# Shaping a minibinder against a NIPSNAP domain

The starting design is a 94-residue minibinder with three helices, and it has no well-defined position on its target, a NIPSNAP domain-containing protein from the PVC group. Nothing here has been assayed: every structure and every effect on binding is a model's prediction.

Target: MSRIVSIHEYELRPGVDPAEFERAVLRYWGEGRPHLPGLEDRWLLKGIKGHRCGRYAAVWIYRDRVSWEAVWGPPDRPVDRRGYPPEWIAWEEFIGQFLDRDPDRIVFSVYEVCR

Starting design: MLSEEERERIYSESSRYAASLRARIARVSDEELAEFMLEHVNFAEGLIAYMRANPPVTEDEHEQAEGDAEALDRYLGVARYALEEYERRARARQ

A model of the two together, with the target as the first chain:
């Protein structure tokens, strides 16, 4: 089954130290949080070229579409916030202290891997 | 209150989702199938433990608990379909 890749683009609040942001996120993830069905990996990315140069993104990698849809619903009928896992809500509260906008309004895109 | 037209649309979409889910599960390997069951059962167990530890009191908490119950239903649904497929494969080997 094809992996699912979700990319969340972050805008840091003015005054946030990028090194502190990186350290905080990696520490949070290093504790194994959040737990989601089928979540295989997560990466914090820093843009080095293009319109995202100097800006951050998180990549969330799920083993398959079944697991992703169990958490988030099918793409055309997404689960609303009340159906989010409690650990995801906690993650949003954590990351929100660094972001220039409400975490549930960040720009994101979800891809199914072709292969 | 949902209109009759909206209720019929939701039912149709749920049926297509279930069929799509079963079709996807039918394509996984025997090893992946067992892993599907275990992962979703374990996550459902964790959600149940959370719900037991955080009984709702306020109206907002009751609404969140409804969302948690809906999520639990989805996780158990995946596990249920994986079990059905496991049984189907076991029977086919006879």
């Amino acid at each position: 089954m094809s992996r699912i890749v979700s990319i969340h683009e972050y805008e840091l609040r003015p005054g946030v130290d990028p090194a502190e942001f990186e350290r905080a996120v990696l520490r949070y993830w290093g504790e194994g949080r959040p737990h989601l069905p089928g979540l295989e990996d997560r990466w914090l990315l820093k843009g080095i070229k293009g319109h995202r140069c100097g800006r951050y993104a998180a990549v969330w990698i799920y083993r398959d579409r079944v697991s992703w849809e169990a958490v988030w619903g099918p793409p055309d009928r997404p689960v609303d916030r009340r159906g989010y896992p409690p650990e995801w809500i906690a993650w949003e509260e954590f990351i929100g202290q660094f972001l220039d906008r409400d975490p549930d309004r960040i720009v994101f895109s979800v891809y199914e891997v072709c292969r | 209150m949902l209109s009759e037209e909206e209720r019929e649309r939701i039912y149709s979409e749920s049926s297509r989702y279930a069929a799509s889910l079963r079709a996807r599960i039918a394509r996984v390997s025997d090893e992946e199938l067992a892993e599907f069951m275990l992962e979703h059962v374990n996550f459902a167990e964790g959600l149940i433990a959370y719900m037991r530890a955080n009984p709702p009191v306020t109206e907002d908490e009751h609404e969140q608990a409804e969302g948690d119950a809906e999520a639990l239903d989805r996780y158990l649904g995946v596990a249920r379909y994986a079990l059905e497929e496991y049984e189907r494969r076991a029977r086919a080997r006879q």

Each step mutates the running best, which at first is the starting design.

## The three helices

Do L21V in helix 1 and Y50K in helix 2 make this binder stickier in the model?

Result: No, it is predicted to be less sticky, and both mutations are dropped. One shortens an aliphatic side chain and the other trades a ring for a charge. Neither design docks convincingly, so contacts cannot explain the decline.

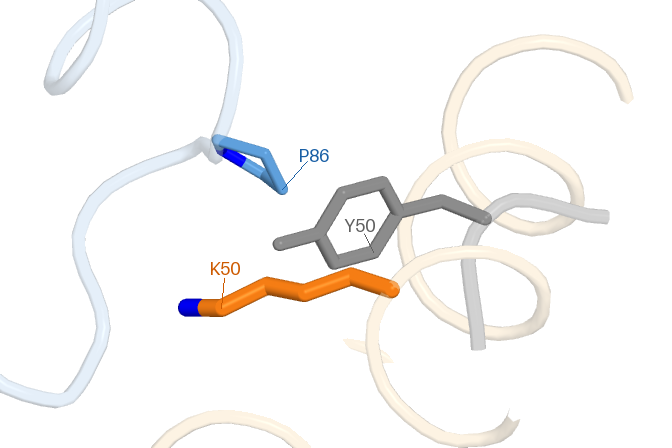
Binder Y50K near target P86, with the old side chain gray, the new one orange and target residues blue. In every panel, a dashed line is a polar contact in that particular model; the text goes by what most predictions agree on, which may be fewer bonds.

What would you expect from V78F in helix 3?

Result: Expect weaker binding, likely. Even with the larger, aromatic side chain, the binder's placement remains uncertain, and valine stays.

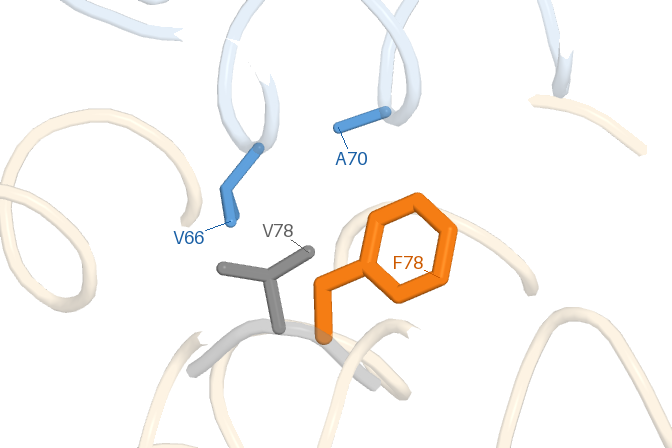
Binder V78F with target V66 and A70.

What verdict would you give E35D in helix 2 together with G67M in helix 3?

Result: Unfavourable; predicted binding goes down. Shortening an acid and giving a glycine position a side chain still produces no clear interface. Both are discarded.

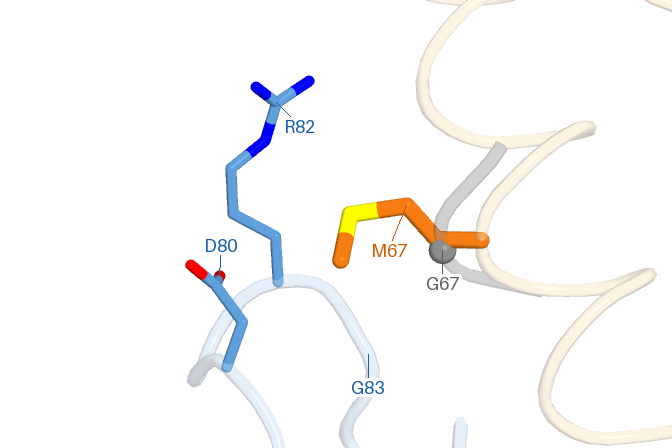
Binder G67M with target D80, R82 and G83.

Does R24L in helix 1 make the modelled binder stickier?

Result: Yes, it is predicted to be far stickier. The binder now takes a definite position, with its L24 against target R65, V66 and E69. Leucine plausibly suits the valine and the nonpolar stems of its charged neighbours, whereas arginine would bring a positive charge close to target R65. R24L becomes the running best.

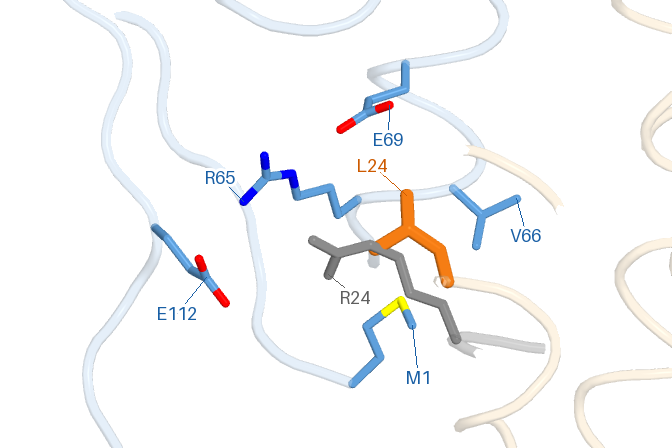
Binder R24L with target M1, R65, V66, E69 and E112.

## Around the target's helices and loops

What would you expect from F43M in helix 2?

Result: Expect much weaker binding, so phenylalanine stays. Binder F43 rests on target L36, P37 and P85, and with methionine the docking becomes uncertain. A flat, rigid ring probably fits these prolines better than a flexible chain.

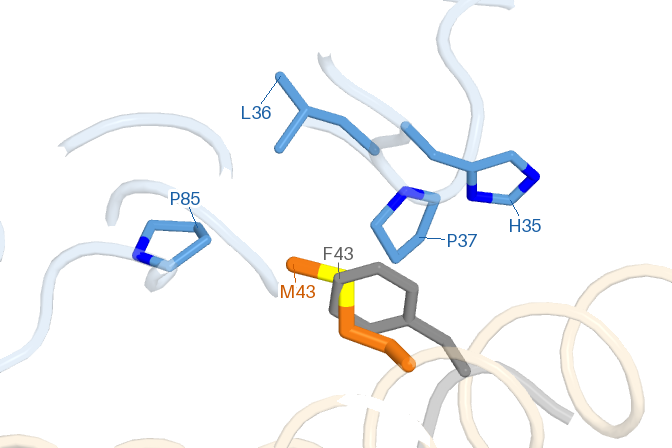
Binder F43M with target H35, L36, P37 and P85.

What verdict would you give S20E in helix 1?

Result: Strongly unfavourable; predicted binding falls, and serine is kept. Binder S20 hydrogen-bonds to target E69, while the variant has no reliable placement. Glutamate cannot normally donate that bond, and it may also repel the target's acid.

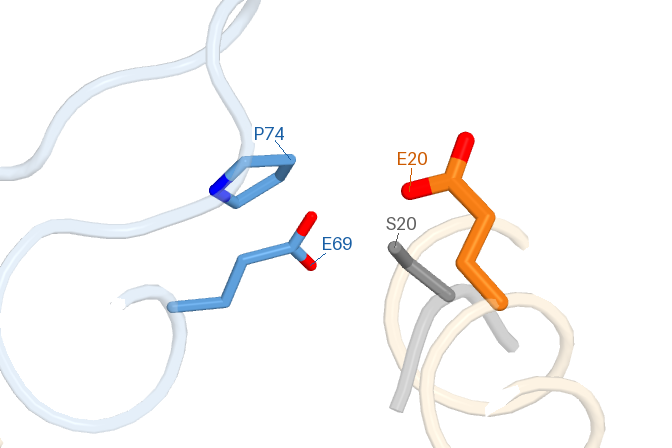
Binder S20E with target E69 and P74.

Does E70Q in helix 3 make the modelled binder stickier?

Result: No, it is predicted to be less sticky and is set aside. Binder E70 forms a salt bridge with target R82, but glutamine makes no lasting contact, and binder E66 loses its own bridge to that arginine. The side chains are similar in size, so charge seems to be what counts.

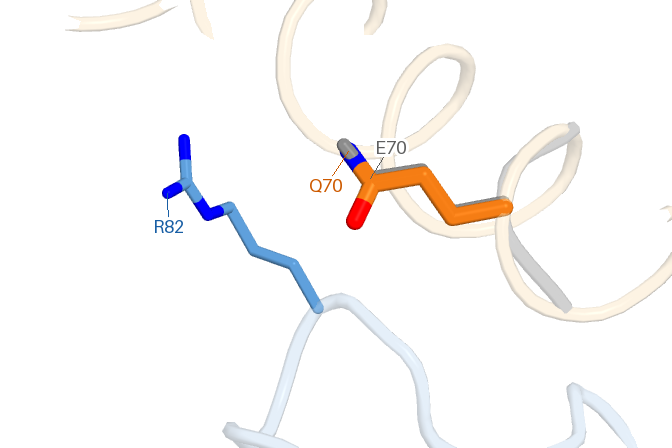
Binder E70Q with target R82.

What would you expect from E39K in helix 2?

Result: Expect much weaker binding, so glutamate remains. Binder E39 forms a salt bridge with target R63 and a hydrogen bond to the backbone of target G38. With lysine, the model cannot settle on an arrangement, probably because attraction to the arginine turns into repulsion.

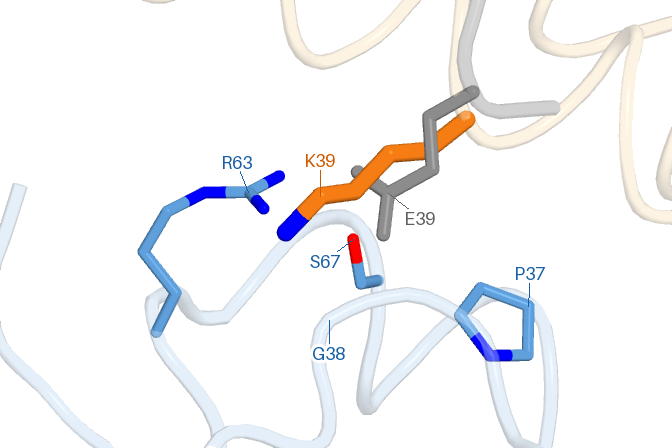
Binder E39K, overlaid on the earlier design's pose, with target P37, G38, R63 and S67.

What verdict would you give V28I, in the loop after helix 1?

Result: Strongly unfavourable; predicted binding drops, and valine stays. Binder V28 lies against target M1, and adding a single carbon leaves the whole complex uncertain. Space may be tight, though this contact hardly explains so large an effect.

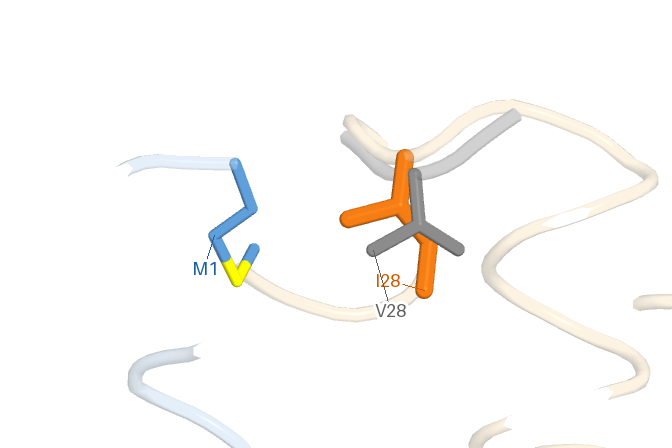
Binder V28I, overlaid on the earlier design's pose, with target M1.

## Side chains facing target V66 to V71

Does Y75I in helix 3 make the modelled binder stickier?

Result: No, it is predicted to be far less sticky and is dropped. Tyrosine covers target A70 and V71, while isoleucine reaches only A70. Binder Y17 also leaves target G73 and V79 for E69, and binder S20 loses its hydrogen bond. The long ring may help hold helix 1 in position against the target.

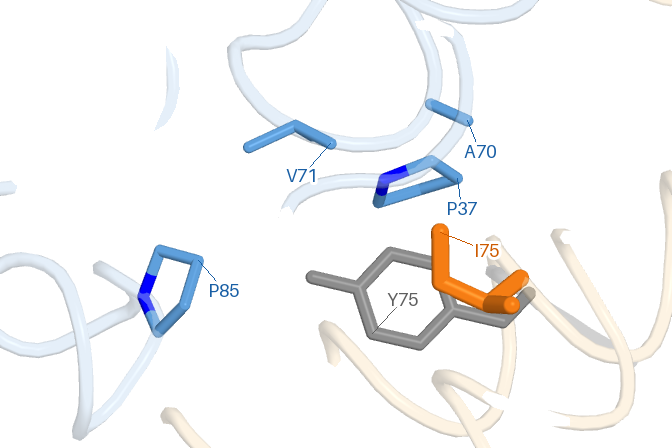
Binder Y75I with target P37, A70, V71 and P85.

What would you expect from L21V alone, in helix 1?

Result: Expect much weaker binding, so leucine stays. Binder L21 leans on target E69, and with valine the docking is no longer dependable. Valine has less reach and is less suited to a helix, and either could contribute.

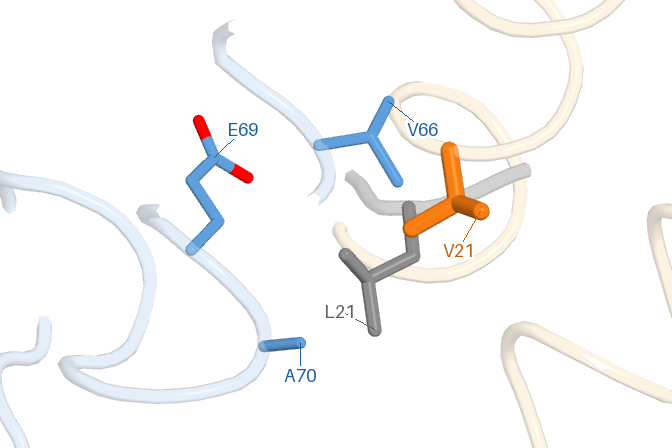
Binder L21V with target V66, E69 and A70.

What verdict would you give F43Y in helix 2 combined with Y75I?

Result: Strongly unfavourable; predicted binding goes down, and neither is kept. Binder Y43 holds target P37 but loses L36 and P85, while binder I75 again misses target V71. Binder Y17 slips from target G73, P74 and V79 onto E69. Because Y75I is so costly alone, the added hydroxyl at position 43 cannot be judged separately.

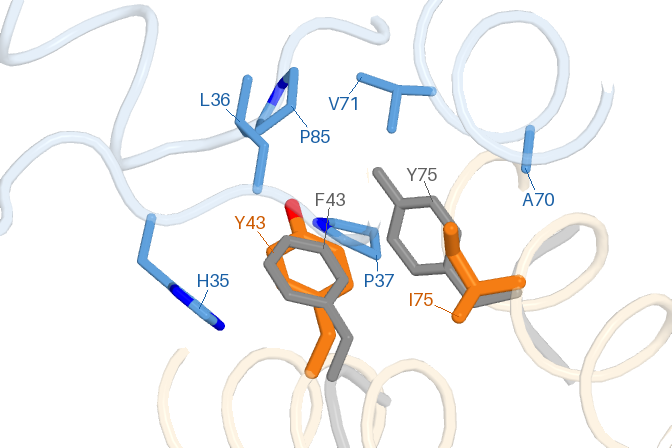
Binder F43Y and Y75I with target H35, L36, P37, A70, V71 and P85.

Do Y17Q and L21V, both in helix 1, make the modelled binder stickier?

Result: No, it is predicted to be far less sticky, and both are discarded. Binder Y17 spans target G73, P74 and V79. Glutamine keeps only P74 of these but adds a hydrogen bond to the backbone of target R77. Binder V21 still meets target E69, while binder V78 parts from target V66. Losing the ring may hurt, but L21V alone already causes a large decline.

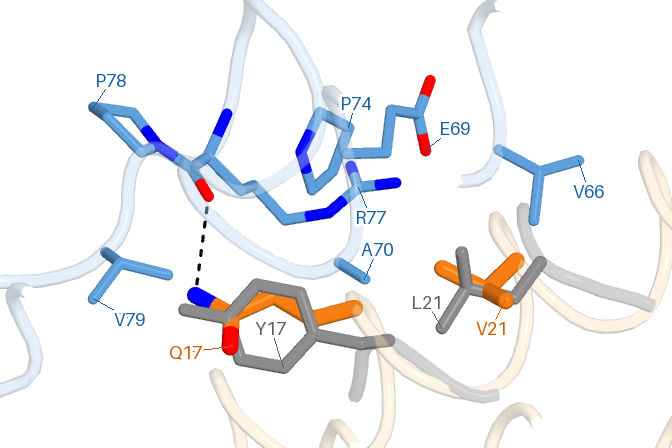
Binder Y17Q and L21V with target V66, E69, A70, P74, R77, P78 and V79.

What would you expect from L24F in helix 1?

Result: Expect much weaker binding, so leucine remains. Phenylalanine keeps target V66 but exchanges R65 and E69 for M1 and D64. Binder Y17 moves from target G73 and V79 to E69, and the hydrogen bond from binder S20 disappears. Being hydrophobic is apparently not enough here, as the bulkier ring seems to shift the helix.

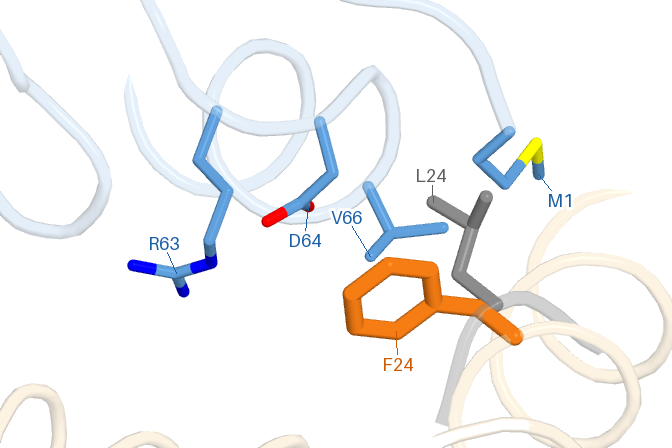
Binder L24F, with the old binder overlaid on the new pose, beside target M1, R63, D64 and V66.

What verdict would you give S20V in helix 1?

Result: Strongly unfavourable; predicted binding falls, and serine stays. Valine has no hydroxyl to offer target E69, and the binder loses its defined position. Taken with S20E, this suggests that the site prefers a small hydrogen-bond donor.

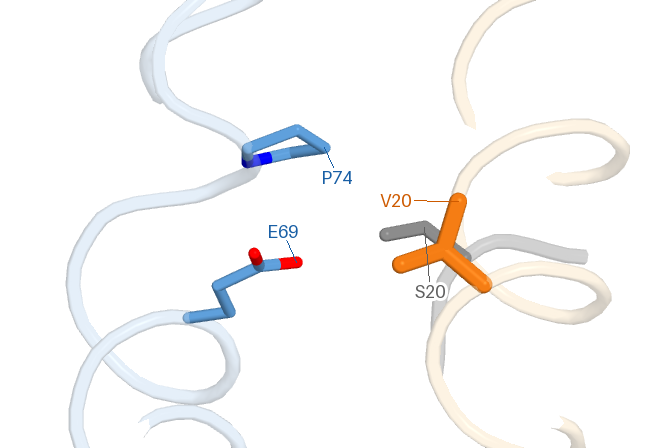
Binder S20V with target E69 and P74.

## Near target R82 and R63

Do D68N and A90E, both in helix 3, make the modelled binder stickier?

Result: Yes, it is predicted to be stickier, and both join the running best. Binder residue 68 only grazes target R82, Y84 and P86, whether charged or neutral, and residue 90 makes no lasting contact in either form. Elsewhere, binder Y17 gains contact with target R77, and binder F36 with target R63. The benefit may be indirect, and neither mutation can be credited alone.

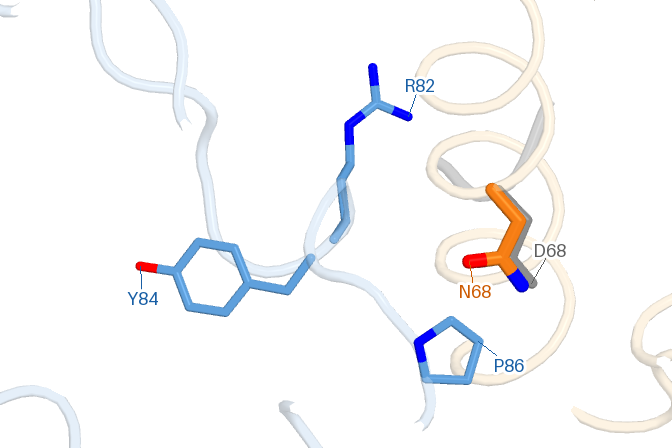
Binder D68N with target R82, Y84 and P86.

What would you expect from F36I in helix 2?

Result: Expect stronger binding, probably, so F36I is carried forward. Isoleucine keeps the ring's contacts with target D64 and V66 but gives up R63. Binder E32 now meets target M1, while binder E39 leaves target P37. A smaller side chain may let the helix settle more comfortably, though the contacts give no clear reason.

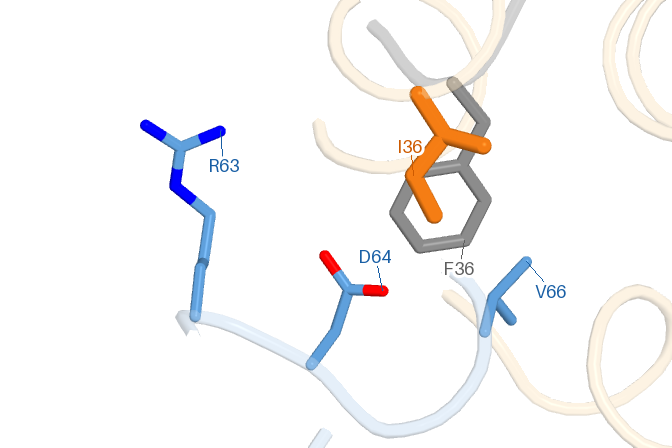
Binder F36I with target R63, D64 and V66.

## What this target wants

The overall best design carries R24L, F36I, D68N and A90E. It is predicted to bind far better than the start, with a well-defined interface.

Final design: MLSEEERERIYSESSRYAASLRALIARVSDEELAEIMLEHVNFAEGLIAYMRANPPVTEDEHEQAEGNAEALDRYLGVARYALEEYERRERARQ

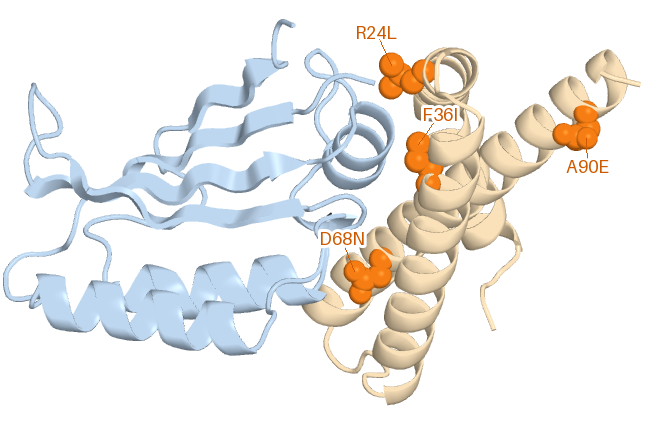
The final complex, with the target pale blue, the binder pale orange and side chains that differ from the start as orange spheres.

The predictions favour aliphatic side chains around target V66 and E69: leucine at binder positions 24 and 21, and isoleucine at 36. They also favour valine at binder position 28, beside target M1, and a small donor, binder S20, for target E69.

Rings are preferred at binder F43, over target L36, P37 and P85, and at binder Y75, over target A70 and V71. Binder Y17 covers the target loop from G73 to V79, although it is never mutated alone.

The target's arginines call for acids: binder E39 for R63 and binder E70 for R82, joined in the final model by binder E35 and E66 respectively.

The predictions argue against reversing the charge at binder position 39 or removing it at 70, putting arginine or phenylalanine at 24, shortening 21, enlarging 20 or 28, and giving up the ring at 43 or 75.